User: The target is Xenopus Cystatin-B.

Target sequence: MMCGGTGASQPADAVVQEICQKIRDQFIEKSGLNTDLFVPISYKTQQVAGTNFFIKAHIGDNKCVHLRVYRMLPHQQEALRLDKFLLDKTMEEEVVYF

Starting minibinder sequence: GLSKEAREFAREMRKIREKAAYDPKEAQREVEKLAKRFPVEEKARYFKQWFRVLEEVKKRGNEEGYEAVKRLIEDNAKAAAEKISARQ

A model of the two together, with the target as the first chain:
């Protein structure tokens, strides 16, 4: 169920820390931004065939980005793909599904 | 529980985190030194980054953001302490 209670943002944890480490190069390549910070703050998940992660990450200078990262199923080695991102977000804005 | 060394690490990290919100550069130097004393030196980079964010969110008065980053630091310090304890 993807209601507000189960879809509410949760604090970043080891799972999204690893995701951000692995996806950083994709973000730099696709966004054209060379940030010295790429720090997950909070996230939501969405169960599909796999998992979509919607991550708020701080990139420094009081700016955040929101990331949509798809994690494939275990038999696909849980490969990660950065599907979309939103720039120019504030720390106050909560990540939403997009 | 945690070993004596792991508990020392956790206590020192808590002191460093408390300082990070207003003096992140000193906290960064302190975590570098602390991390070298334990088998968690590779994690110092992440703590330094989190300290920078912690100071920024505190300066903006974002209480929810501050607590989120504080929790992130605390959870990772606990994980590092557990790794130290497991090595013992």
């Amino acid at each position: 169920m993807m209601c507000g209670g189960t879809g509410a943002s949760q604090p970043a944890d080891a799972v999204v820390q690893e995701i951000c480490q692995k996806i950083r190069d994709q973000f730099i390549e696709k966004s054209g931004l060379n940030t010295d910070l790429f720090v997950p703050i909070s996230y939501k998940t969405q169960q599909v065939a796999g998992t979509n992660f919607f991550i708020k990450a701080h990139i420094g200078d009081n700016k955040c980005v929101h990331l949509r990262v798809y994690r494939m199923l275990p038999h696909q080695q849980e490969a990660l793909r950065l599907d979309k991102f939103l720039l120019d977000k504030t720390m106050e804005e909560e990540v939403v599904y997009f | 529980g945690l070993s004596k060394e792991a508990r020392e690490f956790a206590r020192e990290m808590r002191k460093i985190r408390e300082k990070a919100a207003y003096d992140p550069k000193e906290a960064q130097r302190e975590v570098e030194k602390l991390a070298k004393r334990f088998p968690v030196e590779e994690k110092a980079r992440y703590f330094k980054q989190w300290f920078r964010v912690l100071e920024e969110v505190k300066k903006r008065g974002n209480e929810e953001g501050y607590e989120a980053v504080k929790r992130l630091i605390e959870d990772n310090a606990k994980a590092a302490a557990e790794k130290i304890s497991a090595r013992q």

Expert: All structures and changes in binding here are predictions, not measurements.

User: What does binder mutation V53A do in the first trial?

Expert: V53, on helix 3, rests against target V39 and H58. The variant is predicted to bind much more weakly, so the start remains the template, the design that mutations build on. No reliable placement emerges; alanine is probably too small to cover this patch.

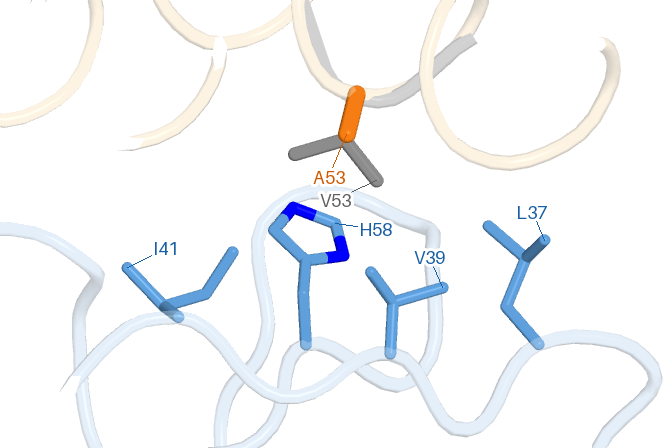
V53A overlaid on the template near target L37, V39, I41 and H58, with the old side chain gray, the new orange and target residues blue. The close-ups each come from a single predicted structure, whose polar contacts are dashed; the text follows the consensus of the predictions, so the two can differ.

User: And A68Q?

Expert: A68, on helix 4, has no consistent target contact. Predicted binding is greatly improved, and this becomes the template. Q68 reaches target I41 and M91, apparently filling unused space. Binder W50 and N76 also gain hydrogen bonds to the target backbone at P40 and A12, respectively.

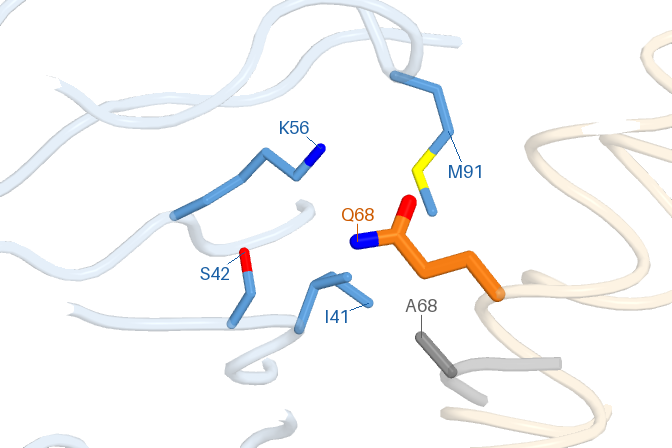
A68Q with target I41, S42, K56 and M91.

User: What about Y46Q+Q68I?

Expert: Y46, on helix 3, hydrogen-bonds to the target's Q21 and Q17 backbone, while Q68 meets target I41 and M91. The pair is expected to hurt badly and is dropped. Q46 touches target Q17 without those bonds, I68 only grazes its partners, and binder E56 loses its hydrogen bond to target H58. Either shorter side chain could be responsible.

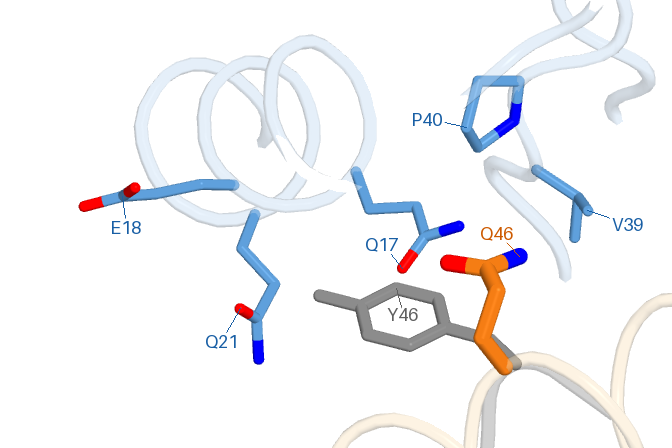
Y46Q with target Q17, E18 and Q21.

User: How does R60I fare?

Expert: R60, on helix 3, lies against target N62. The mutation is computed to be highly unfavorable, so the template stays. The complex cannot be modelled with confidence, but a branched hydrocarbon may suit this polar loop poorly.

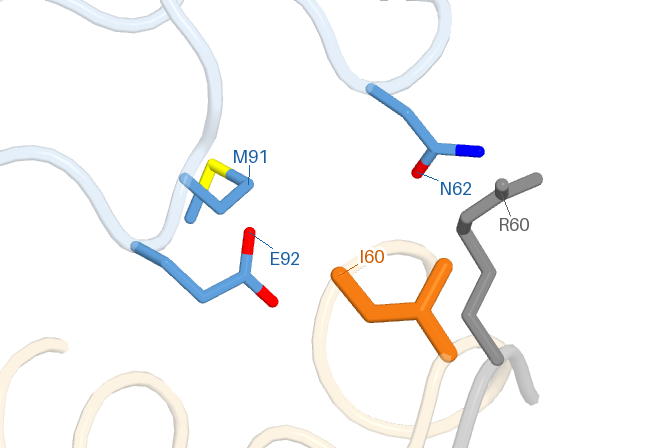
R60I with target N62, M91 and E92.

User: What happens with Y46F?

Expert: Y46 leans on target Q17, bonding to its backbone and to Q21. This is expected to be a far weaker binder, and tyrosine stays. The binder sits differently, leaving F46 without a lasting contact, which suggests that the hydroxyl helps orient it.

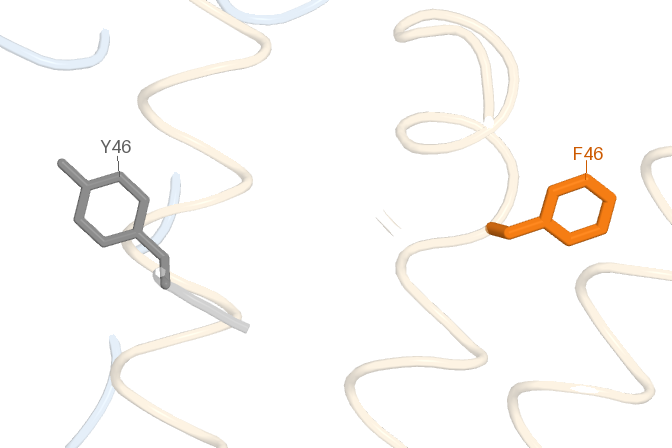
Y46F, with the old binder overlaid on the new placement and no target residue close enough to draw.

User: And R60K+L72A?

Expert: R60 touches target N62, and L72, on helix 4, presses against target P11, A12 and I41. The variant is predicted to bind more tightly and becomes the template. K60 keeps its contact, while A72 only brushes the target. Binder Y46, W50 and V53 gain contacts with target A14, A12 and V39, respectively, though hydrogen bonds to target Q21 and Q17 and a contact with L37 disappear. Less bulk may let the helices settle differently.

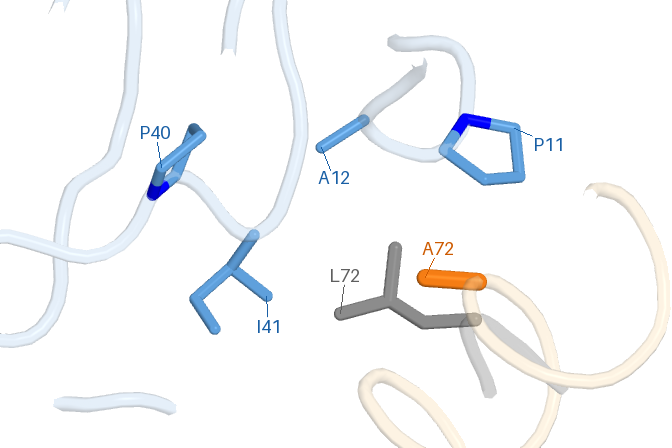
L72A with target P11, A12, P40 and I41.

User: What does reversing one mutation, K60R, do?

Expert: K60 sits against target N62. Predicted binding is essentially unchanged, and the template keeps lysine. Arginine makes the same contact, pointing to L72A as the source of the previous gain.

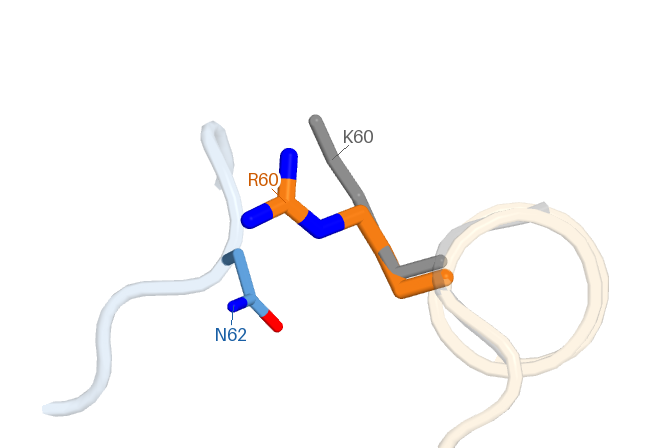
K60R with target N62.

User: What about E64S+D75I?

Expert: Both are on helix 4: E64 touches target E92 despite their like charges, and D75 skims target P11. Predicted binding is sharply reduced, so neither is kept. I75 rests on P11, but S64 loses contact, and binder N62 loses its hydrogen bond to target E92. Contacts with target D13 and A14 also go. These losses may outweigh any relief of repulsion, though neither mutation is isolated.

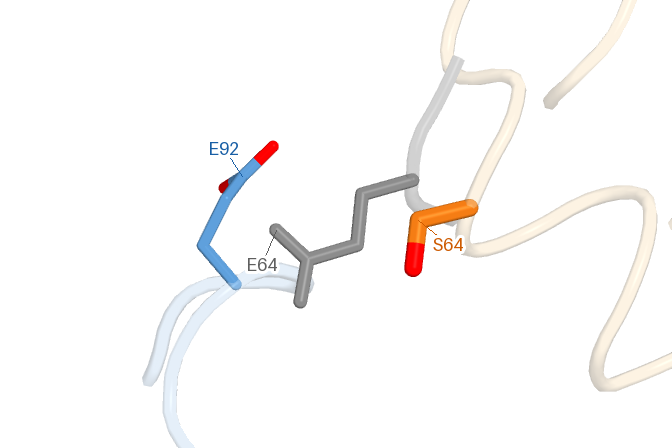
E64S with target E92.

User: And E56D+K60R?

Expert: E56, on helix 3, touches target G60 and hydrogen-bonds to the backbone of target D61; binder K60 meets target N62. The combination is computed to be strongly unfavorable and is set aside. D56 bonds instead to the target's H58 and N62 backbone, while R60 keeps its contact. Since K60R alone is neutral, the shorter acid is the likely cause, although its contacts do not explain so large a loss.

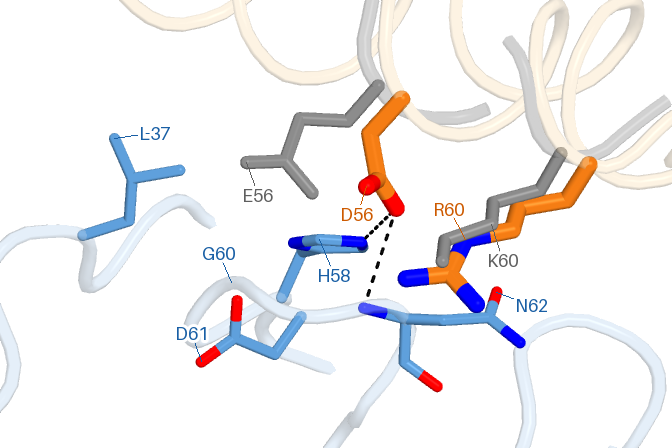
E56D+K60R with target H58, G60, D61 and N62.

User: How does the V57W+E64H trial go?

Expert: V57, on helix 3, contacts target M91, and E64 contacts target E92. The variant is predicted to bind far more weakly, leaving the template as it is. No dependable arrangement emerges. Tryptophan may crowd the site, but histidine could also contribute.

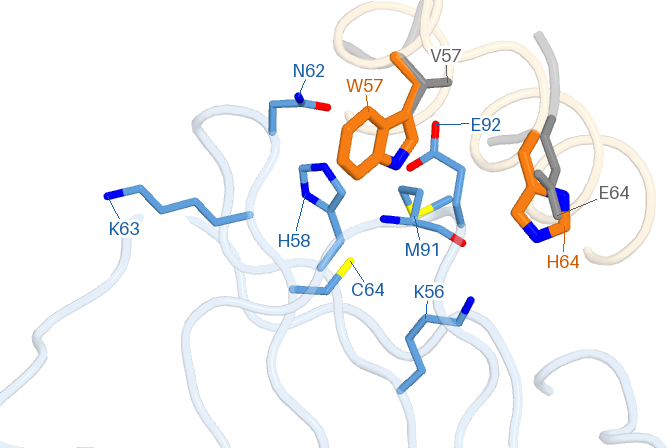
V57W+E64H overlaid on the template near target K56, H58, M91 and E92.

User: And W50V+V53H?

Expert: W50, on helix 3, spans target A12, D13 and Q17 and bonds to the P40 backbone; V53 covers target V39 and H58. These mutations are expected to hurt severely and are discarded. The binder's position becomes uncertain. Losing the broad ring, putting a polar ring in valine's place, or both could disrupt the fit.

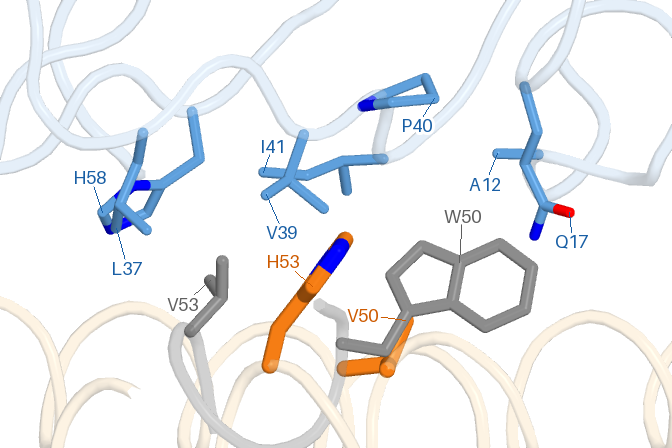
W50V+V53H with target A12, Q17, V39, P40 and H58.

User: What does Y46F do on the current template?

Expert: Here Y46 lies against target A14 and Q17. Predicted binding is again greatly reduced, so Y46 remains. The binder shifts, F46 disengages, and binder Q49 and W50 lose contact with target V39 and A12, respectively. The hydroxyl seems important, though this template shows no hydrogen bond that explains why.

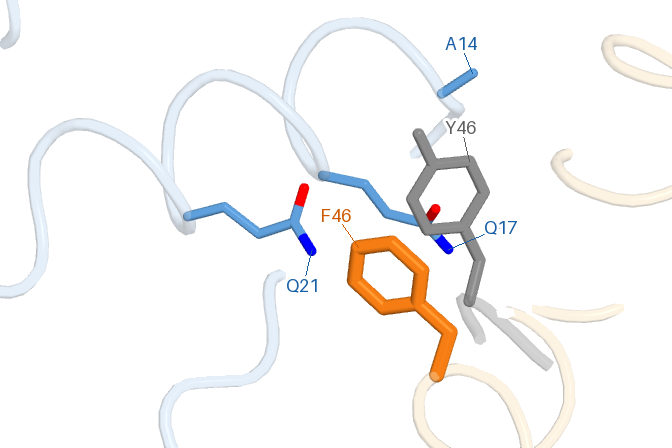
Y46F with target A14, Q17 and Q21.

User: What about K60G+N62S?

Expert: K60 touches target N62, while the binder's own N62, in a loop, hydrogen-bonds to target E92. Predicted binding is about the same, and the template stands. G60 makes little contact, S62 preserves the bond, and binder E64 no longer holds its charge near E92. A long side chain at 60 appears dispensable, at least in this pairing.

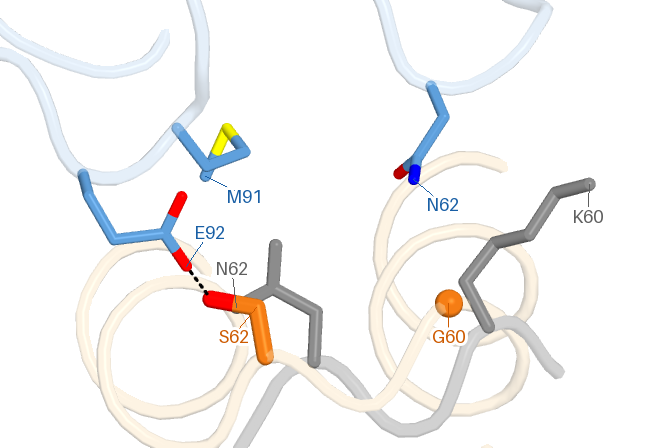
K60G+N62S with target N62, M91 and E92.

User: And K43Y?

Expert: K43, on helix 3, has no persistent partner on the target. The variant is expected to be a stronger binder and becomes the template. Y43 only lightly touches target A14, so direct contact hardly explains the gain.

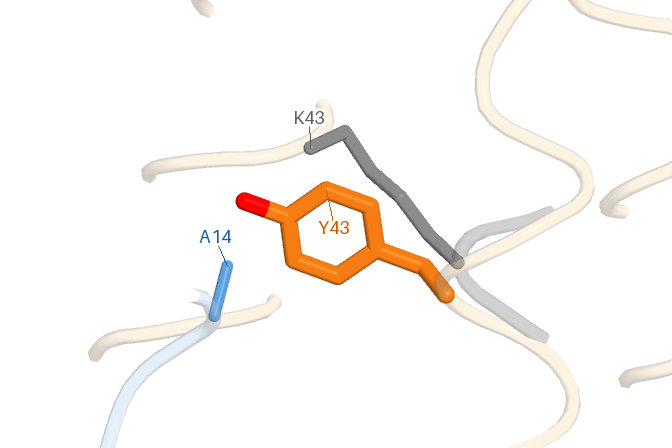
K43Y with target A14.

User: What happens with W50Y?

Expert: W50 fits against target A12, Q17 and V39 and bonds to the P40 backbone. The swap is computed to be very unfavorable, so tryptophan stays. Y50 retains the V39 and P40 interactions and hydrogen-bonds to Q17, but leaves A12. Binder R45 loses its salt bridge to target E18, and binder Y46 loses its E18 hydrogen bond and A14 contact. The larger ring probably seats this whole stretch of helix.

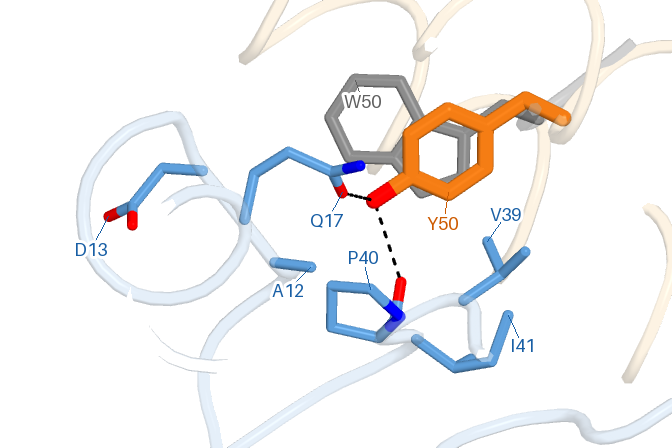
W50Y with target A12, Q17, V39 and P40.

User: And R71F?

Expert: R71, on helix 4, grazes target P11. Predicted binding holds roughly level, and the mutation is not adopted. F71 lies against the proline, a contact perhaps too peripheral to matter.

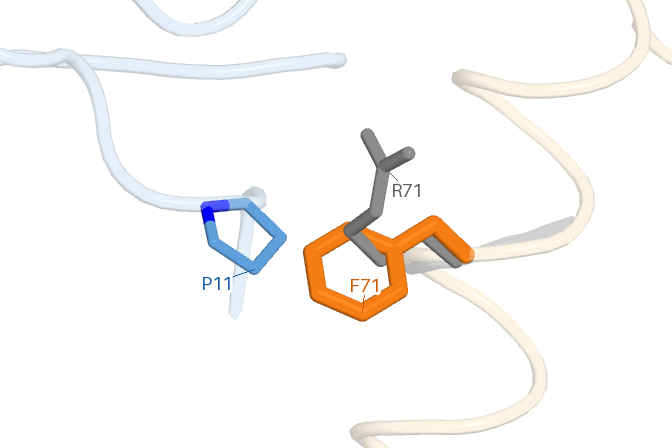
R71F with target P11.

User: What about Q49E?

Expert: Q49, on helix 3, rests on target V39. Predicted binding is effectively unchanged, so Q49 stays. E49 keeps that contact, and binder R45 gains a hydrogen bond to target Q17. Shape may matter more than charge here.

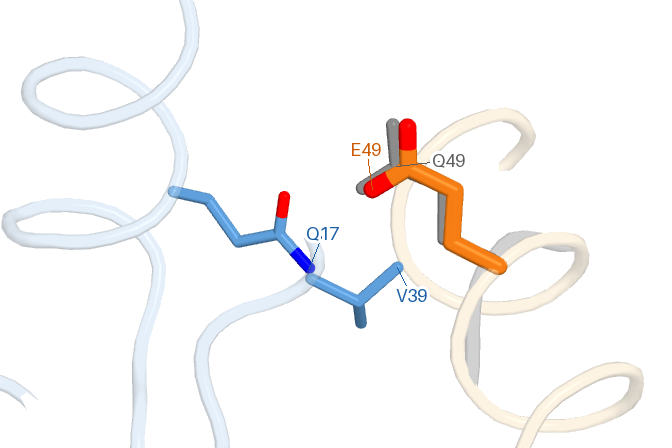
Q49E with target Q17 and V39.

User: Which design is best overall?

Expert: The template carrying K43Y+R60K+A68Q+L72A is predicted to bind much more tightly than the start, with a confidently modelled interface.

Its sequence: GLSKEAREFAREMRKIREKAAYDPKEAQREVEKLAKRFPVEEYARYFKQWFRVLEEVKKKGNEEGYEQVKRAIEDNAKAAAEKISARQ

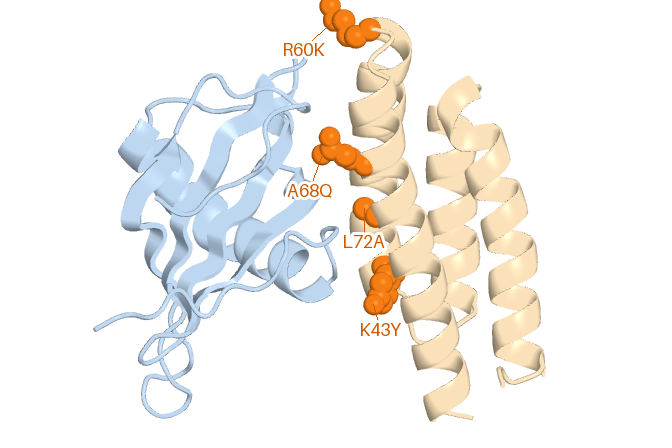
The final complex, with the target pale blue, the binder pale orange and side chains that differ from the start as orange spheres.

User: What does this target want from a binder?

Expert: On helix 3, the predictions favor tyrosine at 46 near target Q17 and E18, tryptophan at 50 bonding to the target's P40 backbone, and valine at 53 over target V39 and H58. Glutamate at 56 reaches the target's loop backbone, while binder R45 and R52 form salt bridges with target E18 and D36. Tyrosine at 43 is favored for unclear reasons.

On helix 4, they favor glutamine at 68, which in the final model touches target I41 and hydrogen-bonds to the target's K56 and M91 backbone, and a small alanine at 72.

Binder positions 49, 60, 62 and 71 allow some variation. The predictions argue against removing the hydroxyl at 46, shrinking 50, 53 or probably 56, and placing isoleucine at 60. They also support keeping V57 and E64, though that evidence comes only from paired mutations.